# Reading a nanobody interface on a glutaredoxin-like protein

The surface this nanobody covers on its target, a glutaredoxin-like protein, is made mostly of loops, with helices at the edges. It mixes exposed aromatic side chains with charged and polar ones.

Target sequence: MSNHVTLYTTTWCPFCQRLTKALDRTNTPYTNIDVEQDLDAAAWVESVNDGNRVVPTVKYSDGTHATNPPASEVRRKLEELSS

Starting nanobody: QVQLVETGGGLVQAGGSLRLSCAASGNTSSIIVEGWYRQAPGKQRELVAAILSDGRTIYADSVQGRFTISRDNAKNAVYLQMNSLTPEDTAVYFCNAGARSDKYPYGYRSYWGQGTQVTVSS

Modelled complex:
């Protein structure tokens, strides 16, 4: 199953941990990319955040993105994309 | 703005050890993560080890147990102790720091040193 949701995170960011825990709690599917392990991914995150590596940043399958969204926004967007 | 300078690279025989040093200057109080990446010829730059401002450490699987990252806050310096070196560790090693952005309280800007060559011969 293709994931509609890609999270760009670091392993140590508390906001990333909060988001992933909330999505895991509701069994929300996503792909996780650690931007410290994938410098091309880091470059993309920087390109959409004024040159800053802002985590978490979420990319959706329709090409849109959200910077530091709450889990409820991610779930709502996934429902739209899965219909 | 942060400036980083690496020292300690060189040629060493397999099984040997080296210690890399990274001195930071500039707005060092804004640094939230520091670490080492490496790039072998023809390969992508990869994370080796990182240390957070609170002291937590992260290691790539390939170096776990052989490399130790540490920080001396008084000197604004980060060290990578590399033991049990193999030819596969041959690479240019880059110091990296993430400094908290003025614009994004949850974001950081990445700064890189110039790199130092480590060559491990058999």
């Amino acid at each position: 199953m293709s994931n509609h949701v890609t999270l760009y995170t670091t392993t140590w960011c508390p906001f990333c941990q909060r988001l992933t825990k909330a999505l895991d709690r509701t069994n929300t599917p996503y792909t996780n990319i650690d931007v410290e392990q994938d410098l091309d991914a880091a470059a993309w995150v920087e390109s959409v955040n004024d040159g800053n590596r802002v985590v978490p940043t979420v990319k959706y399958s329709d090409g849109t993105h959200a910077t530091n969204p709450p889990a409820s926004e991610v779930r709502r967007k996934l429902e739209e994309l899965s219909s | 703005q942060v400036q980083l300078v690496e020292t300690g690279g060189g040629l060493v025989q397999a099984g040997g050890s080296l210690r890399l040093s990274c001195a930071a200057s500039g707005n060092t109080s804004s640094i939230i993560v520091e670490g080492w990446y490496r790039q072998a010829p023809g390969k992508q730059r990869e994370l080796v080890a990182a240390i957070l401002s609170d002291g937590r450490t992260i290691y790539a699987d390939s170096v776990q147990g052989r490399f130790t990252i540490s920080r001396d806050n008084a000197k604004n310096a980060v060290y990578l102790q590399m033991n049990s070196l193999t030819p596969e560790d041959t690479a240019v090693y880059f110091c990296n720091a993430g400094a908290r952005s003025d614009k994004y309280p949850y974001g950081y800007r990445s700064y890189w040193g110039q790199g130092t060559q480590v060559t491990v011969s058999s």

Residues are numbered sequentially along each chain, not by an antibody scheme. All structures and binding outcomes here are computer predictions, with nothing measured. Each step makes substitutions in the reference, meaning the best design so far, and is compared with it.

## 1. V33I/I58R

Assume V33I/I58R were introduced. Is binding to the target predicted to drop? Yes, it is predicted to drop sharply.

In the starting nanobody, CDR1 Val33 rests against target Trp12, while CDR2 Ile58 only grazes target Thr11 and Trp12. The variant cannot be placed reliably, and the old contacts do not explain why. The starting design remains the reference.

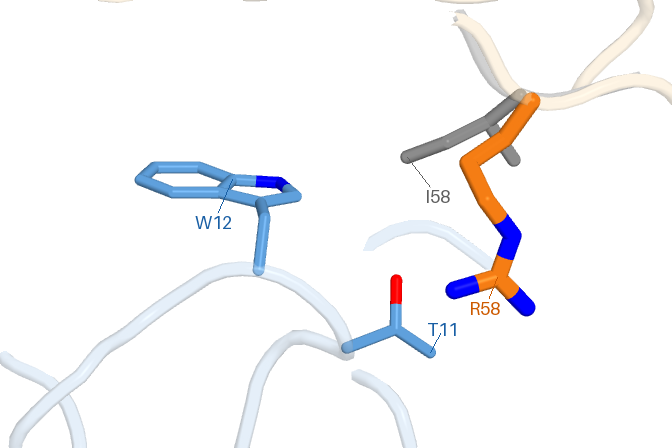
I58R overlaid on the reference pose near target Thr11 and Trp12, with the old side chain gray, the new one orange and target residues blue. In every panel, a dashed line is a polar contact in that particular model; the description keeps to bonds found in a majority of the models.

## 2. R109L/S110Y

Is this binder improved by R109L/S110Y? It appears not; predicted binding worsens greatly.

CDR3 Arg109 hydrogen-bonds to the backbone of target Asp50 and Gly51, which a leucine side chain cannot do. Tyrosine also adds bulk where Ser110 skims target Glu46 and Arg53. With no dependable pose, either could be responsible, and both are dropped.

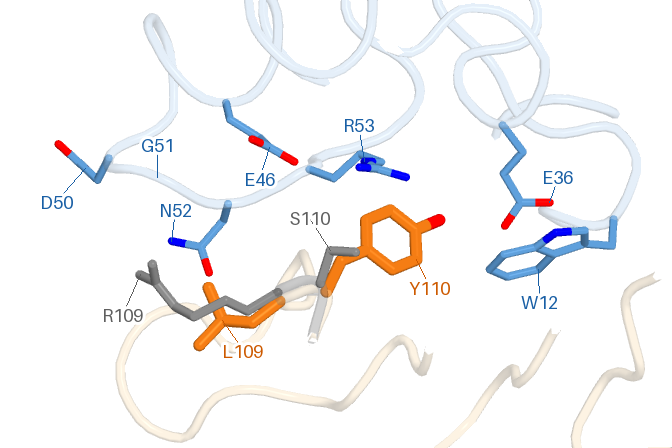
R109L/S110Y overlaid on the reference pose, with target Glu46, Asp50, Gly51 and Arg53.

## 3. L52T/S101A

Can you tell me whether predicted binding gets worse or better with L52T/S101A? Worse, most likely.

CDR2 Leu52 lies against target Trp12, and CDR3 Ser101 hydrogen-bonds to target Asn52. Threonine offers the tryptophan less nonpolar surface, and alanine lacks serine's hydroxyl. Both losses are plausible causes, though the variant's position is uncertain. The reference stands.

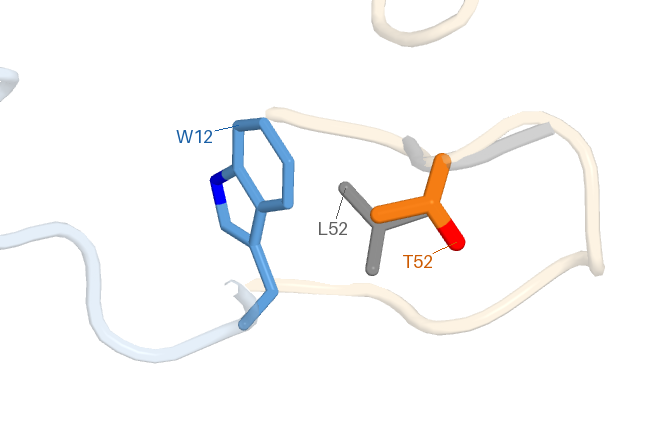
L52T overlaid on the reference pose beside target Trp12.

## 4. K103N/R109K

Will K103N/R109K let the binder engage the target more strongly? No, less strongly, by prediction.

Both CDR3 residues address target Asp50: Lys103 through a salt bridge, Arg109 through its backbone. Asparagine removes a positive charge, and lysine lacks arginine's broad hydrogen-bonding group. That may loosen the hold on this loop, but no trustworthy pose confirms it. Neither substitution is kept.

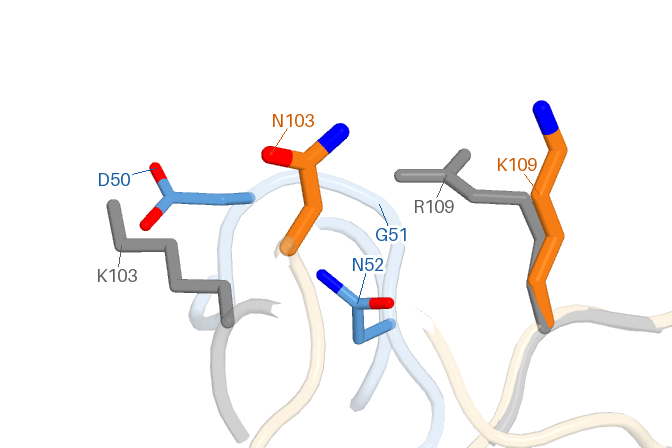
K103N/R109K overlaid on the reference pose, with target Asp50, Gly51 and Asn52.

## 5. V33I/S110T

Tighter or looser binding after V33I/S110T? Tighter, in the prediction.

Binder Ile33 meets target Trp12 as valine did, and binder Thr110, like serine, only brushes target Glu46 and Arg53. Each substitution adds one carbon, which may improve the fit, although the contact partners are unchanged and neither can be credited alone. This variant becomes the reference.

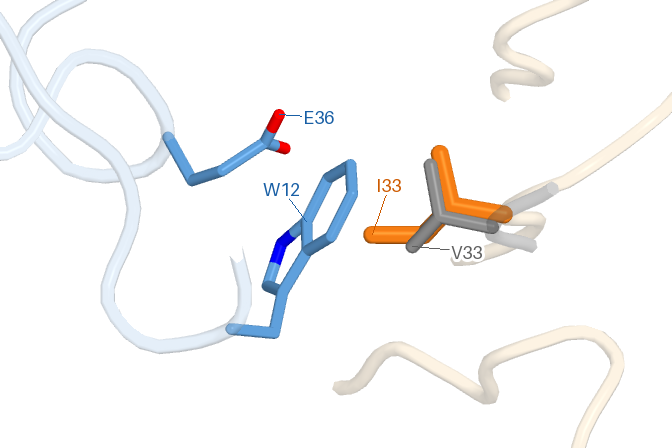
V33I with target Trp12 and Glu36.

## 6. I33F/K103D

Suppose I33F/K103D were introduced. Is binding predicted to drop? Yes, and steeply.

Phenylalanine puts a rigid ring where binder Ile33 fits against target Trp12. Aspartate replaces Lys103, the binder's salt-bridge partner for target Asp50, with a like charge. Crowding and repulsion are both reasonable guesses for a variant that finds no convincing pose. Both substitutions are discarded.

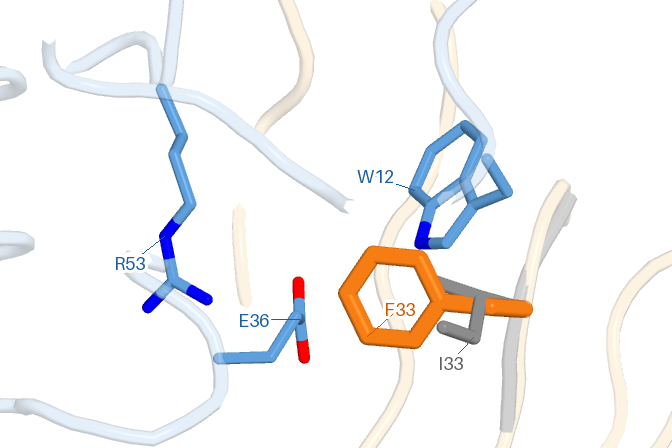
I33F overlaid on the reference pose, with target Trp12, Glu36 and Arg53.

## 7. L52W/I58Q

Does L52W/I58Q improve this binder? It appears not; modelled binding is far weaker.

In CDR2, Leu52 touches target Trp12, and Ile58 sits at the fringe of target Thr11 and Trp12. A tryptophan may be too large for leucine's place, but glutamine arrives with it and the resulting pose is unreliable. The reference is unchanged.

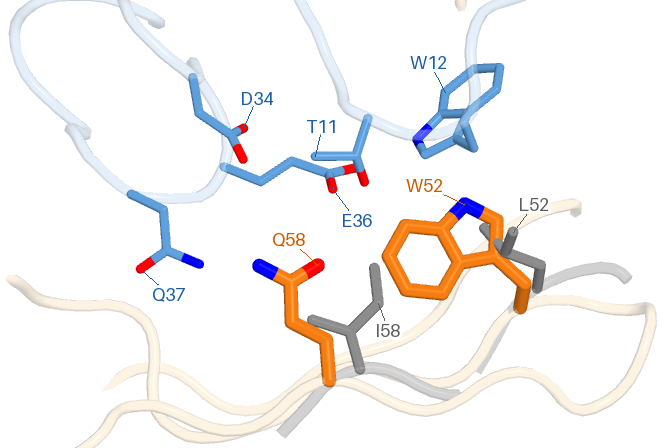
L52W/I58Q with target Thr11, Trp12, Asp34, Glu36 and Gln37.

## 8. L52I/Y108I

Is predicted binding worse or better with L52I/Y108I? Much worse, most likely.

CDR3 Tyr108 lies against target Trp12 and Arg53, hydrogen-bonds to target Glu36, and pairs backbone to backbone with Arg53. Isoleucine has neither its ring nor its hydroxyl. L52I also reshapes a side chain touching Trp12, so the blame cannot be assigned. The variant has no well-defined pose and is set aside.

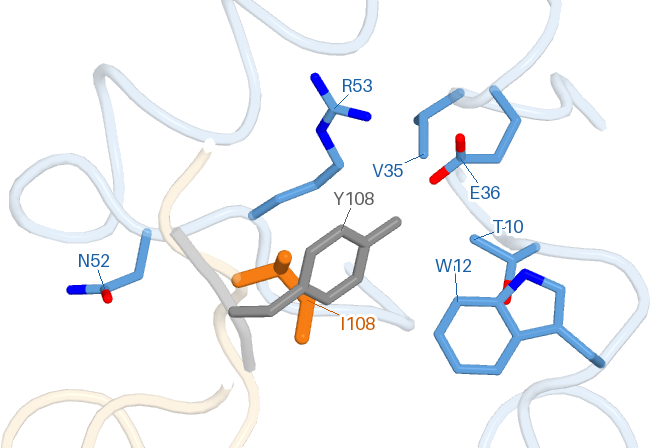
Y108I overlaid on the reference pose, with target Trp12, Glu36 and Arg53.

## 9. I58R/A99L

Will I58R/A99L let the binder engage the target more strongly? Yes, it is predicted to bind more strongly.

Where isoleucine hardly reached the target, binder Arg58 forms salt bridges with target Asp34 and Glu36 and leans on Gln37. A long, positive side chain suits this acidic patch, though binder Tyr108 loses its hydrogen bond to Glu36. CDR3 position 99 makes no lasting target contact as alanine or leucine, but an indirect contribution is possible.

Both substitutions enter the reference. It now holds Ile33 and Arg58, the pair that fared badly in step 1, so their effect seems to depend on the surrounding sequence.

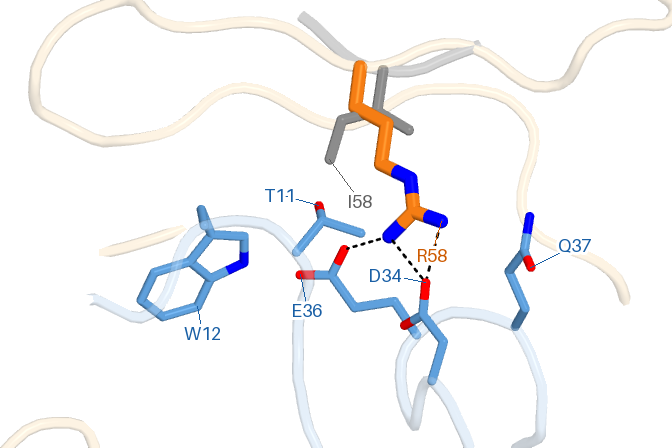
I58R with target Asp34, Glu36 and Gln37.

## 10. R56E/Y106D

Tighter or looser binding after R56E/Y106D? Far looser, as modelled.

In the reference, CDR3 Tyr106 spreads across target Trp12, Cys13, Pro14 and Phe15. A small, charged aspartate is a poor match for that nonpolar stretch. R56E also reverses a CDR2 charge at the edge of target Trp12 and may contribute. No credible pose emerges, and neither substitution is retained.

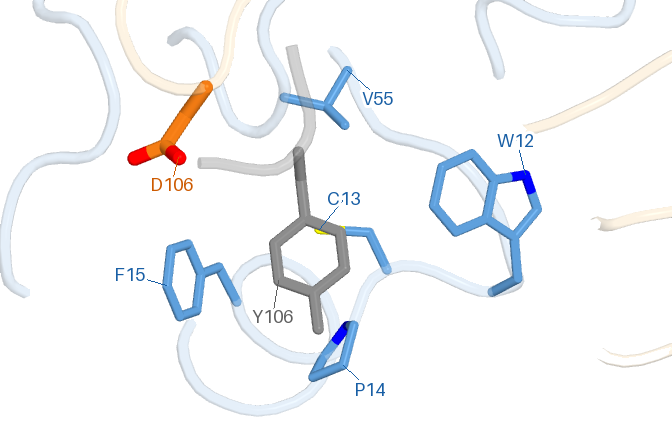
Y106D overlaid on the reference pose, with target Trp12, Cys13, Pro14 and Phe15.

## 11. I33L/Y108M

Assume I33L/Y108M were introduced. Is binding predicted to drop? Yes, it is predicted to fall a long way.

The nanobody settles into a different pose. Its Leu33 only skims target Thr11, Trp12 and Cys13. Its Met108 leaves tyrosine's partners, target Trp12 and Arg53, for Cys13, Phe15 and Val55, pairing with the Val55 backbone. Ile33 and Tyr108 together may therefore help set the original orientation, and both stay.

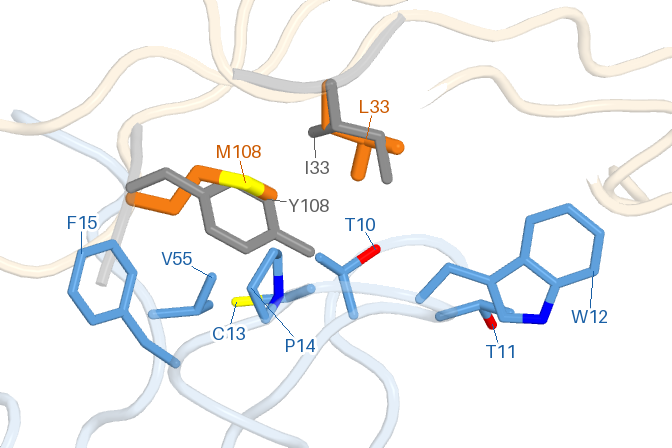
I33L/Y108M with the old binder overlaid on the new pose, near target Trp12, Cys13, Phe15 and Val55.

## 12. L52F/T110R

Is this binder improved by L52F/T110R? It appears not; computed binding worsens considerably.

Binder Phe52 keeps leucine's contact with target Trp12. Binder Arg110 reaches further than threonine, forming a salt bridge with target Glu36 but pressing against the like-charged target Arg53. Binder Tyr108 regains its bond to Glu36, while Arg58 loses Glu36 and Gln37. Repulsion and competition for Glu36 may outweigh the gains, though Phe52 could also matter. The reference stands.

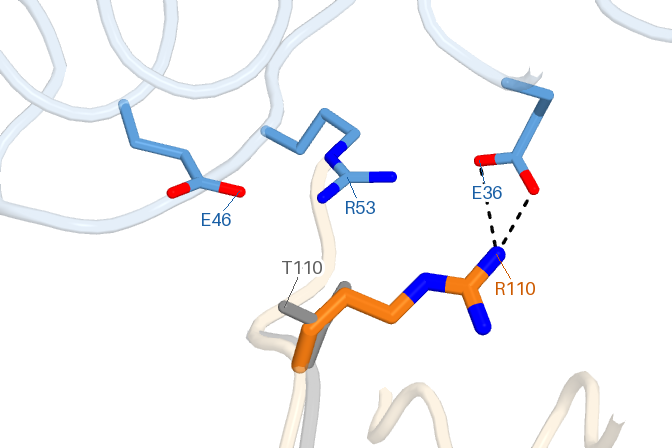
T110R with target Glu36, Glu46 and Arg53.

## 13. S101N/R109N

Can you tell me whether predicted binding gets worse or better with S101N/R109N? Worse, most likely.

Binder Asn101 preserves serine's hydrogen bond to target Asn52. Binder Asn109 also bonds to Asn52, but gives up arginine's hold on target Asp50 and Gly51. Binder Tyr108 recovers its bond to target Glu36, evidently without making up the difference. The shorter reach at 109 is a plausible cause, and the pair is dropped.

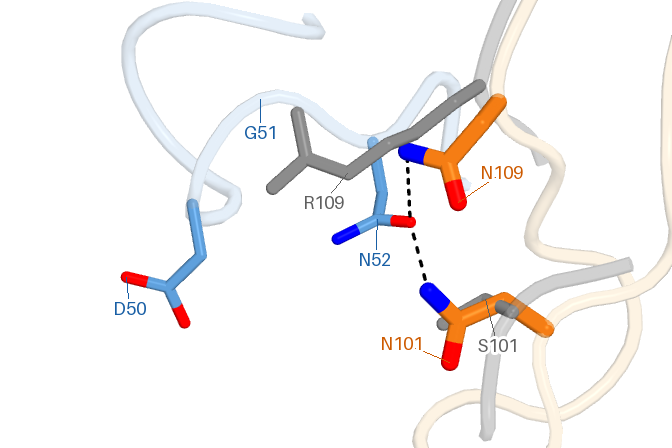
S101N/R109N with target Asp50, Gly51 and Asn52.

## 14. G107S/T110I

Will G107S/T110I let the binder engage the target more strongly? Yes, stronger binding is expected.

Two marginal CDR3 positions now make real contact: Ser107 with target Val54, and Ile110 with target Arg53. Isoleucine can lie along an arginine without bringing a competing charge. Binder Tyr106 gains contact and a backbone hydrogen bond with target Val55, while binder Arg58 lets go of target Gln37. Serine may also steady the loop, being less flexible than glycine. Both substitutions join the reference, with their separate shares unknown.

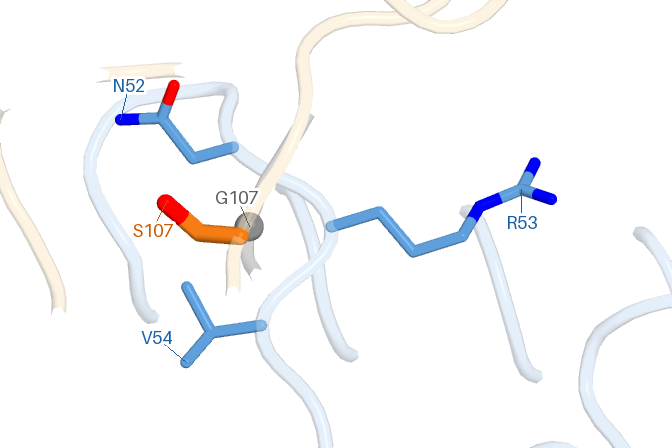
G107S with target Asn52, Arg53 and Val54.

## 15. Y104D/Y108F

Tighter or looser binding after Y104D/Y108F? Much looser, according to the prediction.

In the reference, CDR3 Tyr104 covers target Val54 and Thr67, and aspartate trades that ring for a charge. Y108F keeps the ring that meets target Trp12 and Arg53, removing only the hydroxyl. Y104D is the more drastic change, but with the pose unresolved it is only a suspect. Both tyrosines stay.

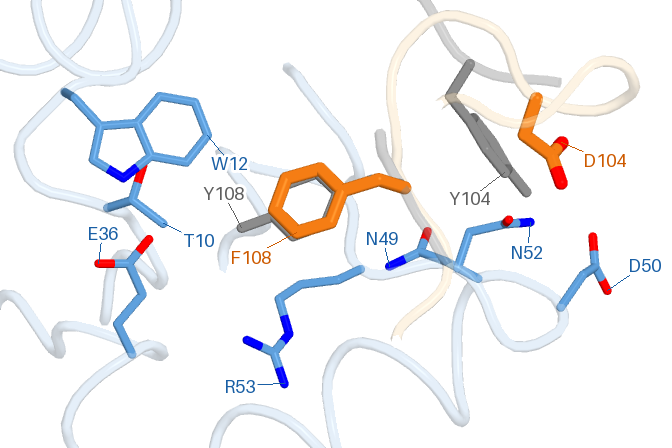
Y104D/Y108F overlaid on the reference pose, with target Trp12, Asp50, Asn52 and Arg53.

## 16. R56H/S101D

Suppose R56H/S101D were introduced. Is binding predicted to drop? Yes, by a wide margin.

Binder Arg56 has only slight contact with target Trp12, and binder Ser101 hydrogen-bonds to target Asn52. The substitutions largely remove one positive charge and add a negative one, which may be unwelcome near a loop carrying target Asp50. The variant cannot be positioned with confidence and is not carried forward.

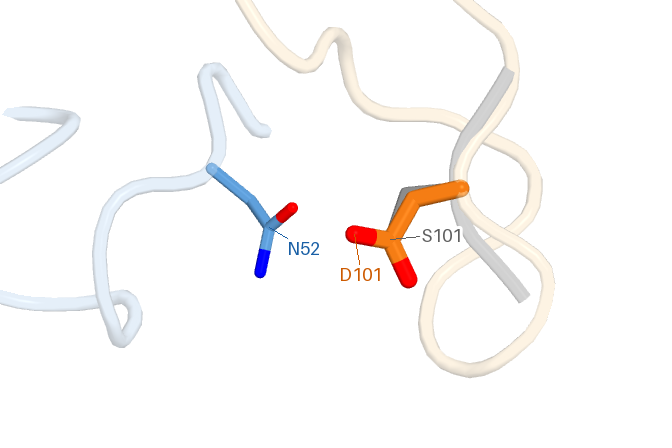
S101D overlaid on the reference pose beside target Asn52.

## 17. R58I/P105D

Does R58I/P105D improve this binder? It appears not; predicted binding is far poorer.

Returning binder position 58 to isoleucine removes the charge that pairs with target Asp34 and Glu36. In CDR3, aspartate replaces Pro105, which rests on target Phe15 and probably stiffens the loop. Either could account for the lack of a settled pose. The reference keeps both residues.

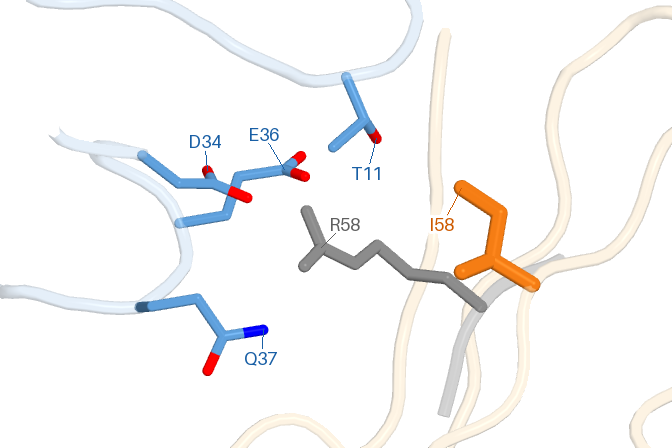
R58I overlaid on the reference pose, with target Asp34, Glu36 and Gln37.

## 18. R56N/Y104S

Is predicted binding worse or better with R56N/Y104S? Much worse, most likely.

Serine is too short to replace binder Tyr104 over target Val54 and Thr67, and asparagine removes the charge of binder Arg56, beside target Trp12. No reliable pose is found. As in step 15, losing the ring at 104 accompanies a large predicted loss, though again with a second substitution present. The reference is unchanged.

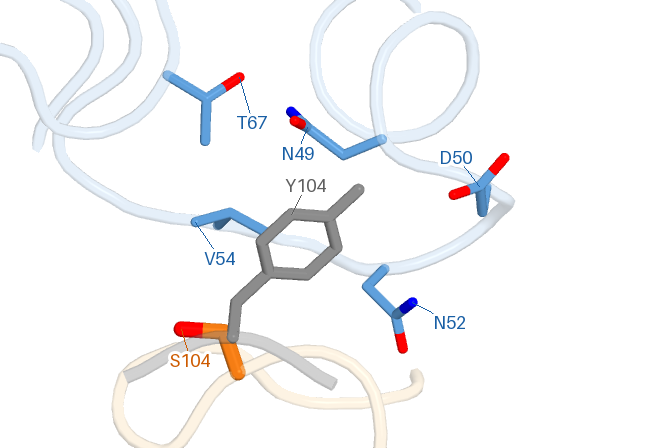
Y104S overlaid on the reference pose, with target Asn52, Val54 and Thr67.

## What this target wants from a binder

The best design is the reference from step 14, which carries V33I/I58R/A99L/G107S/T110I relative to the start. It is predicted to bind far better than the starting nanobody, with a confidently modelled interface.

Final nanobody: QVQLVETGGGLVQAGGSLRLSCAASGNTSSIIIEGWYRQAPGKQRELVAAILSDGRTRYADSVQGRFTISRDNAKNAVYLQMNSLTPEDTAVYFCNAGLRSDKYPYSYRIYWGQGTQVTVSS

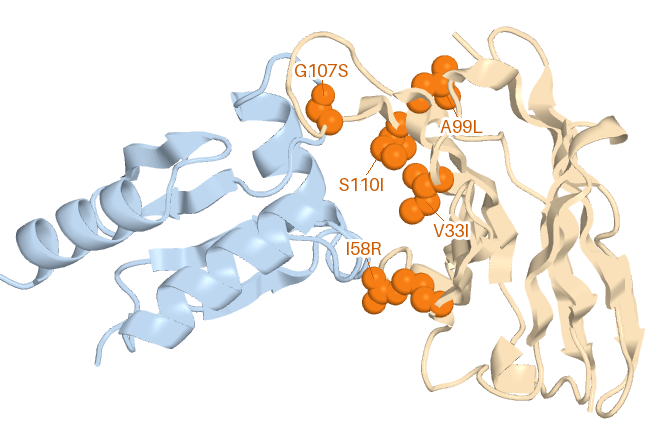
The final complex, with the target pale blue, the binder pale orange and side chains that differ from the start as orange spheres.

The predictions favor nonpolar cover for target Trp12, supplied by binder Ile33, Leu52, Tyr106 and Tyr108. Binder Pro105 and Tyr106 extend that cover to target Phe15, and Tyr104 lies over target Val54 and Thr67. Along CDR3, the backbones of Tyr106 and Tyr108 pair with target Val55 and Arg53, with small Ser107 and uncharged, branched Ile110 filling in.

They also favor positive side chains facing the target's acids: binder Arg58 at Asp34 and Glu36, and binder Lys103 and Arg109 at Asp50. Binder Ser101 supplies a hydrogen bond to target Asn52. Framework Tyr37, Arg45 and Trp112 meet target Leu39 but are never varied, so their importance is untested.

The predictions argue against stripping the CDR3 tyrosines of their rings, introducing acidic residues into CDR3, replacing Leu52 or Arg109, and placing a positive charge beside target Arg53. Because every substitution comes with a partner, these are patterns across variants and do not prove any single residue's role.